The target is the regulatory protein RecX from Sporomusaceae, a member of a family known for modulating the recombinase RecA. The site is a mostly helical surface where hydrophobic patches lie among lysine and arginine side chains, and the binder is a helical miniprotein of 71 residues.

Target sequence: MTSNSSTALHDAVKLLAGRSLSEKELLTKLRQKGWEEQEVSAALDKLRLRGYINDEALCRQLFTAYINSSKHGLKYILAKLKNRGLDISLIQNEIVDYDYQSEYERALIMAQRKFARQTEVAQDKIARFLLTKGFTNSTVVKVINEITGQV

Starting binder: DDDDDDDEDDELEKLMEDNYEAIIKFLRKYPKLSAEEQYKIMNELDEAWLFGDDPVDYKEYAEIIRKYLKR

Backbone model:
């Protein structure tokens, strides 16, 4: 695949052909390949100028994909986006329109299905189930109170 | 997918489980709090998690609780 005379830009294009990457992810991969900082910076500038990397667009795309999968709450989504090297300010922009009521409704259905055959379900089990899916703490408390009738 | 994310998923799940322990300990320690008070405290923990650089730890949780238990 790689020629003896490849450039940082050439390697960056190959990396992007395999997967959409954040600027931080691409920077890290080029450094790991041993490219000098000036060559890395020049490649990133060119790719950004031409629109081949766009962290704002990637953040929105990934946020939408996680919302559509619907099996996880907002905490999981934030953790995954942070792990993709996306700036917290970009992630926080997506949160502004997050539908917390939809999160609660999804979490309630998931918990009801998980514990449907149990006549008395411990709050600890409900909390553990929902929190490992990354639902917000406020969602977890609302679901527990609905299922158990607690005040 | 599997190879790329395995170690990162484990760390994220562990961080979320640490948050779980703090929440469960809180619910057990303050059983006289109303559902509204519990929701308000949990909402403040959510805000700390959402806008912080690191996962919320027990110290931040204790600070938030003390704020609501002002007395």
């Amino acid at each position: 695949m790689t020629s003896n005379s490849s450039t940082a830009l050439h390697d960056a294009v190959k990396l992007l052909a395999g997967r959409s990457l954040s600027e931080k992810e691409l920077l890290t991969k080029l450094r790991q390949k041993g490219w000098e900082e000036q060559e890395v910076s020049a490649a990133l500038d060119k790719l950004r100028l031409r629109g081949y990397i766009n962290d704002e667009a990637l953040c929105r795309q990934l946020f939408t994909a996680y919302i559509n999968s619907s099996k996880h709450g907002l905490k999981y989504i934030l953790a995954k986006l942070k792990n993709r090297g996306l700036d917290i300010s970009l992630i926080q922009n997506e949160i502004v329109d997050y539908d917390y009521q939809s999160e609660y409704e999804r979490a309630l259905i998931m918990a009801q299905r998980k514990f449907a055959r149990q006549t008395e379900v411990a709050q600890d089990k409900i909390a553990r189930f929902l929190l490992t899916k990354g639902f917000t703490n406020s969602t977890v408390v609302k679901v527990i109170n609905e299922i158990t009738g607690q005040v | 997918d599997d190879d790329d994310d395995d170690d990162e998923d484990d760390e994220l799940e562990k961080l979320m489980e640490d948050n779980y322990e703090a929440i469960i300990k809180f619910l057990r320690k303050y059983p006289k709090l109303s559902a509204e008070e519990q929701y308000k405290i949990m909402n403040e923990l959510d805000e700390a998690w959402l806008f912080g650089d690191d996962p919320v730890d027990y110290k931040e949780y204790a600070e938030i609780i003390r704020k609501y238990l002002k007395r």

All structures and outcomes here come from computational prediction and may differ from real binding. Each trial alters the incumbent, the best design so far.

## Trial 1: D4S and L33V

In this model, D4S with L33V appears to leave the binder about as good at binding. Neither position, one in helix 1 and one in a loop, steadily touches the target before or after. The starting design remains the incumbent.

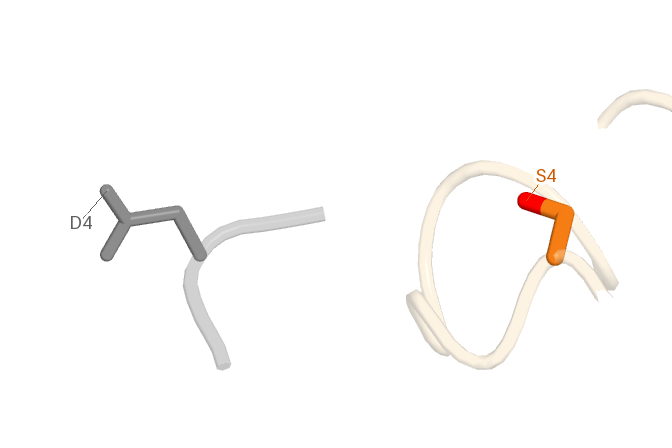
D4S, with no target residue near enough to draw; close-ups show old side chains gray, new ones orange and target residues blue. In every panel, a dashed line is a polar contact in that particular model; the text follows the consensus of the predictions, so the two can differ.

## Trial 2: Y20Q and M42K

With Y20Q and M42K, affinity will probably decrease. The binder's Tyr20 (helix 1) lies against the target's Ala127, Arg128 and Leu131, and its Met42 (helix 2) against Asn137 and Val141. The variant cannot be placed reliably and is dropped. Polar replacements plausibly suit these partly hydrophobic patches poorly.

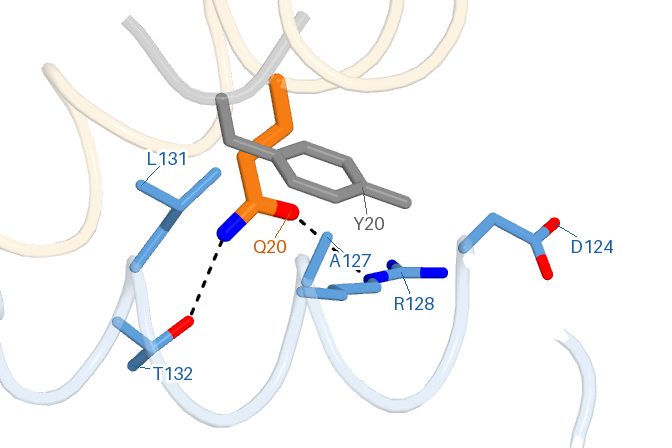
Y20Q beside target Asp124, Ala127, Arg128, Leu131 and Thr132.

## Trial 3: W49Y and G52S

Carrying W49Y and G52S, the binder forms a predicted interaction that roughly matches the incumbent's. Tyr49 in helix 2 rests on the target's Lys75, as tryptophan does. Ser52 keeps the loop's hydrogen bond to target Lys82, which uses the backbone and so needs no particular side chain. Neither change is kept.

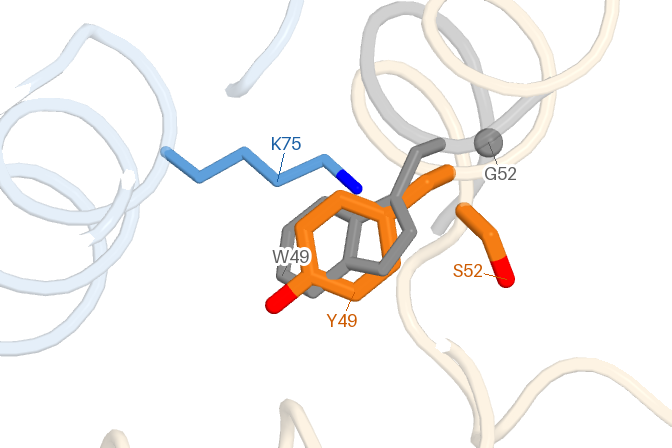
W49Y and G52S with target Lys75.

## Trial 4: D4M and D5F

As for D4M and D5F, modelled binding is essentially unaffected. Met4 finds no partner. Phe5 settles against the target's Tyr66 and Ser69, whereas Asp5 only grazes Lys80. An added contact is not necessarily a gain, and the incumbent stands.

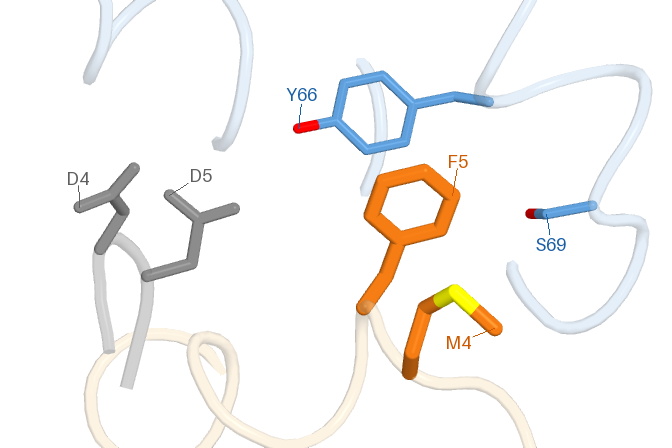
D4M and D5F near target Tyr66 and Ser69.

## Trial 5: Q38Y and L50K

Q38Y with L50K, both in helix 2, is probably looser than the incumbent. The binder's Gln38 only brushes the target, but its Leu50 nestles against target Leu74 and Leu78. The variant's placement is uncertain, and it is discarded. A charge among leucines is the likelier culprit, though the bulky Tyr38 may contribute.

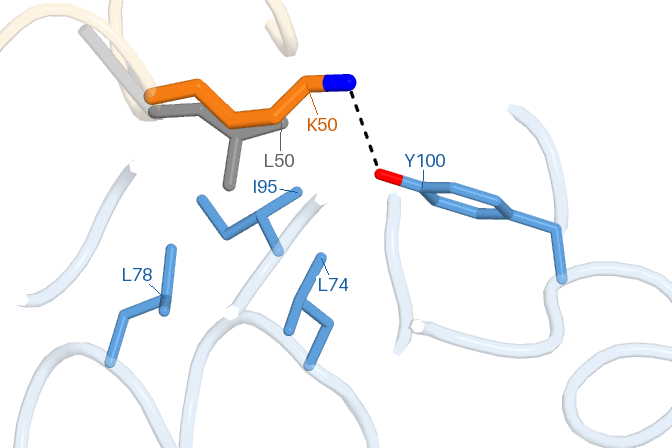
L50K with target Leu74, Leu78, Ile95 and Tyr100.

## Trial 6: Y20F and W49Y

Y20F with W49Y appears, in the model, to make the binder better at binding. The binder shifts: Phe20 keeps the target's Leu131, trading Ala127 and Arg128 for Asn137, while Tyr49 reaches Leu78 as well as Lys75. Binder Glu21 gains a salt bridge to target Arg128.

W49Y brought no gain in trial 3, which points toward Y20F or the combination. Losing a hydroxyl may suit the ring's hydrophobic neighbor. Both changes enter the incumbent.

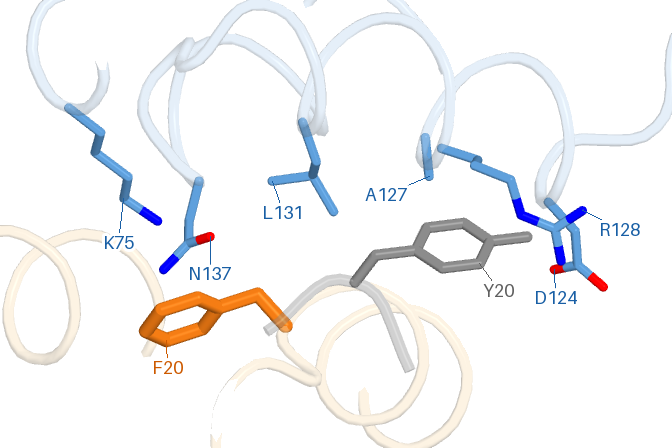
Y20F near target Ala127, Arg128, Leu131 and Asn137.

## Trial 7: D9E and E21K

Given D9E and E21K in helix 1, affinity will probably increase. Asp9 has no steady partner in the incumbent, while the longer Glu9 reaches the target's His72. Lys21 replaces the salt bridge to target Arg128 with a normally unfavorable meeting of like charges. The binder shifts again, its Leu12 gaining target Tyr76 and Lys80. These contacts do not clearly explain the result, but both changes carry forward.

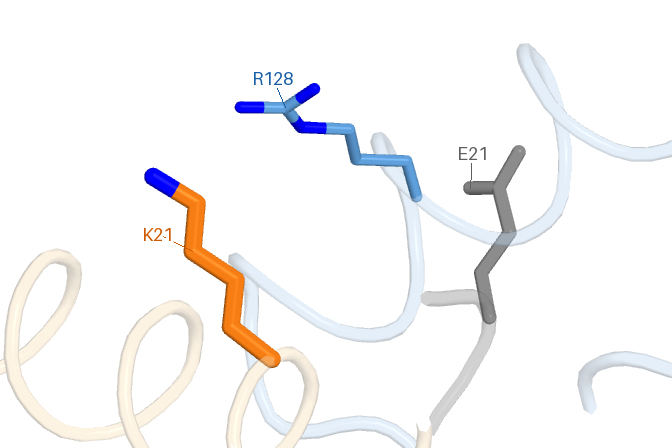
E21K beside target Arg128.

## Trial 8: L12F and K59E

With L12F and K59E, the binder is predicted to form a much stronger interaction than the incumbent does. Leu12 touches the target's Tyr76, Ala79 and Lys80; Phe12 covers Lys75, Tyr76 and Ala79. As the binder resettles, its Met16 and Asn19 meet target Leu131, and Asn19 hydrogen-bonds to Lys75.

Position 59, in helix 3, has no steady contact either way. A broad ring filling the surface better is therefore the likelier explanation, although it is not tested alone. This becomes the incumbent.

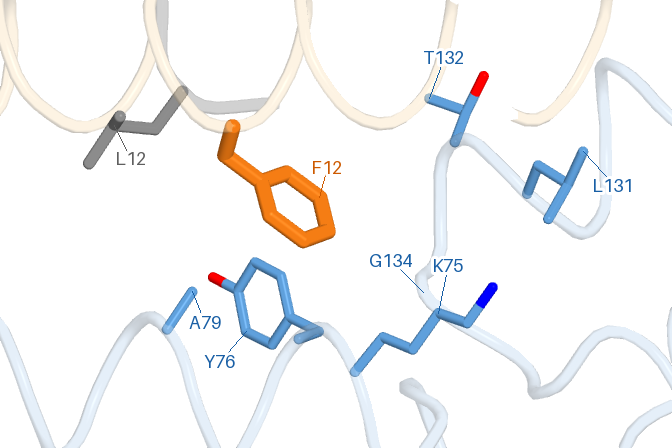
L12F among target Lys75, Tyr76, Ala79 and Leu131.

## Trial 9: A35Q and Y49W

With A35Q and Y49W, computed binding suffers badly. Gln35 in helix 2 reaches the target's Asn145, Gln150 and Val151, where alanine hardly touches. Trp49 still contacts Lys75 and Leu78 but lacks tyrosine's hydrogen bond to the Lys75 backbone, and binder Asn19 loses Lys75 and Leu131. Tryptophan may fit the shifted interface less well than the original one, though Gln35 could also be responsible. Both are dropped.

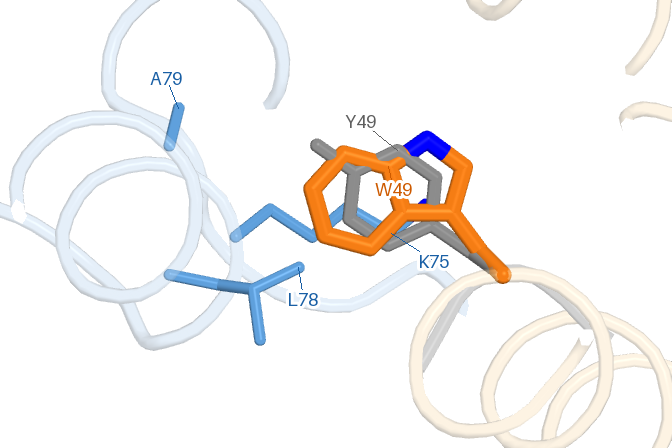
Y49W against target Lys75, Leu78 and Ala79.

## Trial 10: I24T and Y49K

I24T with Y49K is probably far looser than the incumbent. The smaller Thr24 in helix 1 keeps the target's Asp124 but loses Ala127. Lys49 gives up both Lys75 and Leu78, perhaps because it lacks a flat ring and brings positive charge toward a lysine. The incumbent stays.

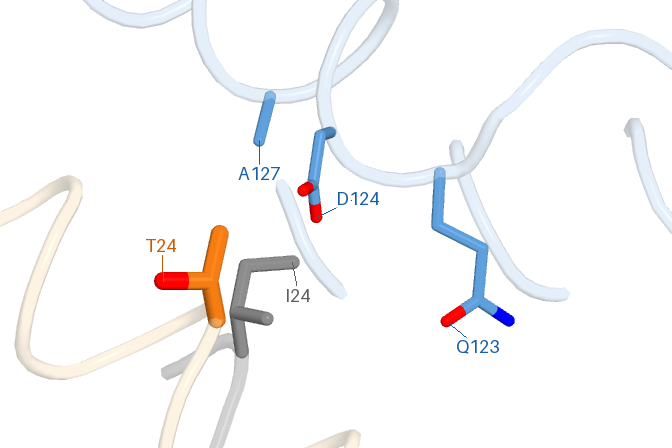
I24T near target Gln123, Asp124 and Ala127.

## Trial 11: F12Y and M42I

In this model, F12Y with M42I appears to leave the binder much worse at binding. Phe12 lies on the target's Lys75, Tyr76 and Ala79, and Met42 on Asn137, Ser138 and Val141. No dependable arrangement emerges for the variant, which is set aside. An extra hydroxyl may crowd the first site, or branched isoleucine may fit the second less well than flexible methionine.

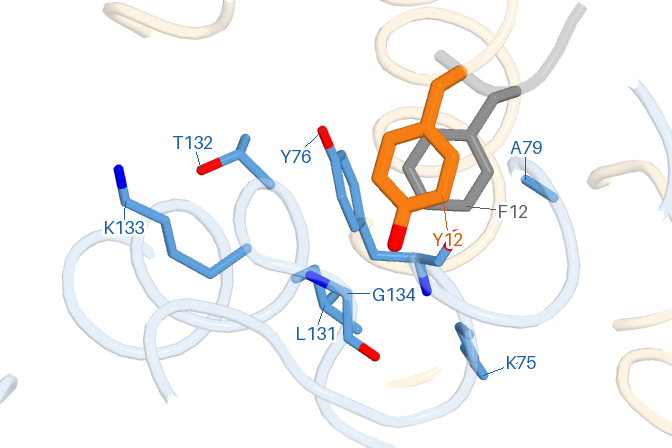
F12Y with target Lys75, Tyr76, Ala79 and Gly134.

## Trial 12: Q38K and A62V

After Q38K and A62V, affinity will probably rise. Gln38 touches the target's Val141 and hydrogen-bonds to Asn145. Lys38 instead lies against Val151, the last residue of the modelled chain, and hydrogen-bonds to its backbone. Lysine's reach and charge may suit that chain end. Position 62 in helix 3 stays clear of the target, though an indirect effect is possible. Both changes join the incumbent.

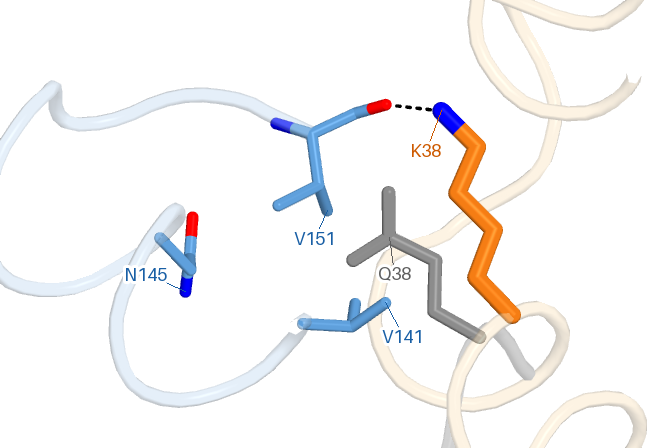
Q38K with target Val141, Asn145 and Val151.

## Trial 13: D46N and L50N

Bearing D46N and L50N, the binder forms a far weaker predicted interaction than the incumbent. Asp46 in helix 2 makes a salt bridge to the target's Lys75 and hydrogen-bonds to the backbone and side chains of Asn137 and Ser138. Neutral Asn46 loses this network and merely touches Leu131. Asn50 loses target Leu74 and Gln92, and the binder shifts. Either loss could be costly, and neither change is kept.

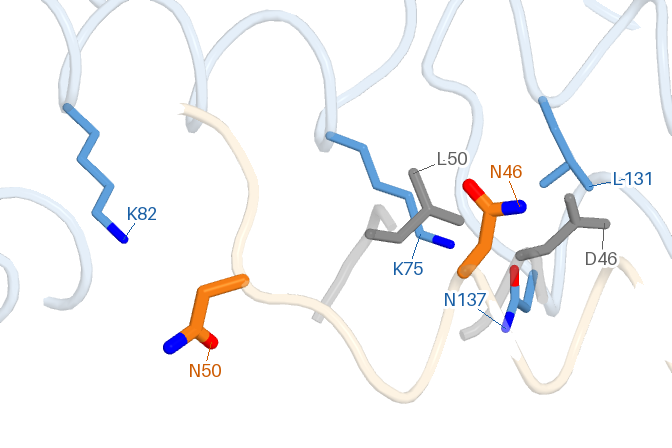
D46N and L50N with target Lys75, Lys82, Leu131 and Asn137.

## Trial 14: I23R and Y49Q

Under I23R and Y49Q, modelled binding deteriorates sharply. Ile23 in helix 1 rests on the target's Leu131, but Arg23 finds no lasting partner. Gln49 leaves Lys75 and Leu78 and only skims Lys82. The binder adopts a different orientation, plausibly because hydrophobic supports are gone from both helices. The incumbent holds.

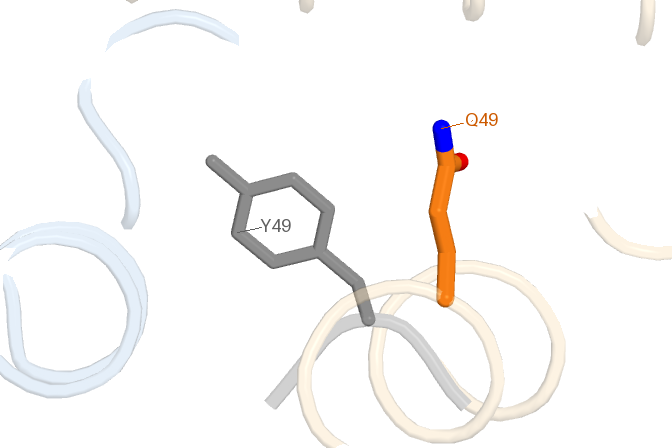
Y49Q, with no target residue near enough to draw.

## Trial 15: E8Y and Y49F

E8Y with Y49F is probably indistinguishable from the incumbent. Glu8 in helix 1 touches the target's Asn83; Tyr8 adds Ala79 and Lys80, with a hydrogen bond to the Ala79 backbone. Phe49 keeps Lys75 and Leu78 but loses its hydrogen bond. The ring may matter more than the hydroxyl, unless Tyr8 offsets a loss. Neither change is adopted.

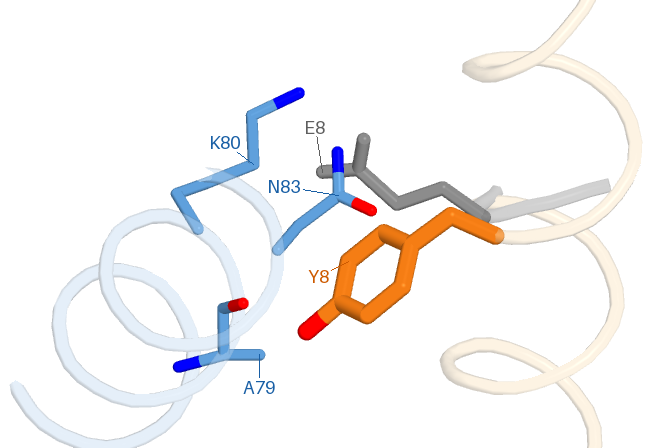
E8Y against target Ala79, Lys80 and Asn83.

## Trial 16: F20W and F51M

In the model, F20W with F51M appears to leave binding no better or worse. Trp20 keeps the target's Ala127, Arg128 and Leu131 but loses Asp124. Met51 in helix 2 loses Ile95 and gains a backbone hydrogen bond to Gln92. Binder Ile24 gains packing while salt bridges to target Arg128 and Asp124 disappear, so the effects may cancel. The incumbent is retained.

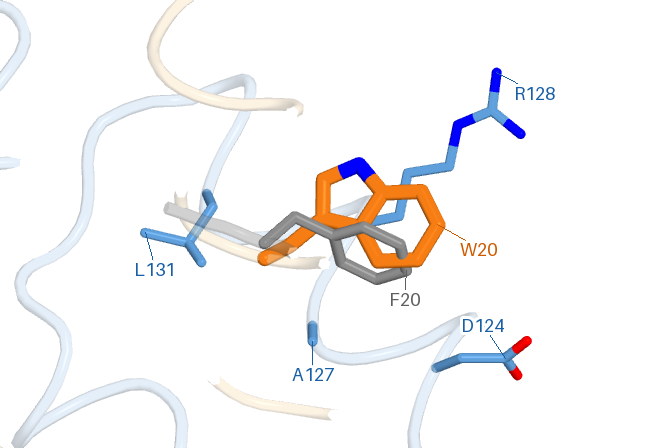
F20W with target Asp124, Ala127, Arg128 and Leu131.

## What the predictions favor

The best design comes from trial 12 and carries D9E, L12F, Y20F, E21K, Q38K, W49Y, K59E and A62V. It is predicted to bind far better than the start, with a confidently modelled interface.

Final binder: DDDDDDDEEDEFEKLMEDNFKAIIKFLRKYPKLSAEEKYKIMNELDEAYLFGDDPVDYEEYVEIIRKYLKR

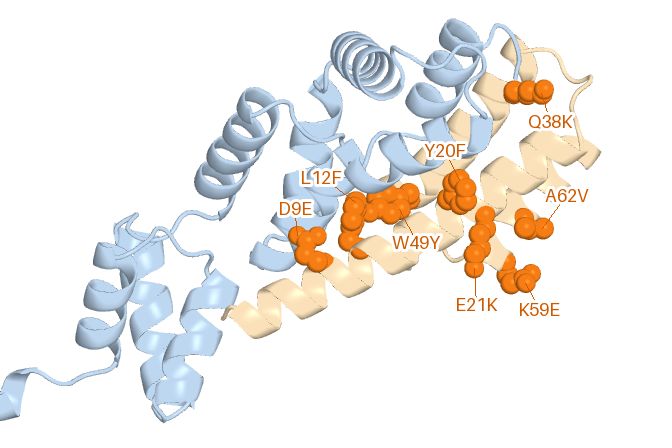
The final complex, target pale blue and binder pale orange, with side chains that differ from the start as orange spheres.

Because changes come in pairs, individual preferences are inferences. In binder helix 1, the predictions favor phenylalanine at 12 against target Lys75, Tyr76 and Ala79, and an aromatic ring at 20, supported by Met16 and Ile23, over target Leu131. Binder Glu9, Glu17 and Arg28 pair with target Lys80, Arg128 and Asp124, respectively.

In helix 2, they favor Asp46 for its network with target Lys75, Asn137 and Ser138, Met42 against Val141, and Lys38 reaching Val151. Position 49 suits tyrosine or phenylalanine over target Lys75 and Leu78, and position 50 suits leucine beside Leu74.

The predictions argue against charged or amide side chains at binder positions 20, 23, 42, 49 and 50, and against neutralizing Asp46. Even modest swaps such as F12Y, M42I, I24T or a return to Trp49 call for caution, while extra contacts from positions 5 and 8 bring no evident gain.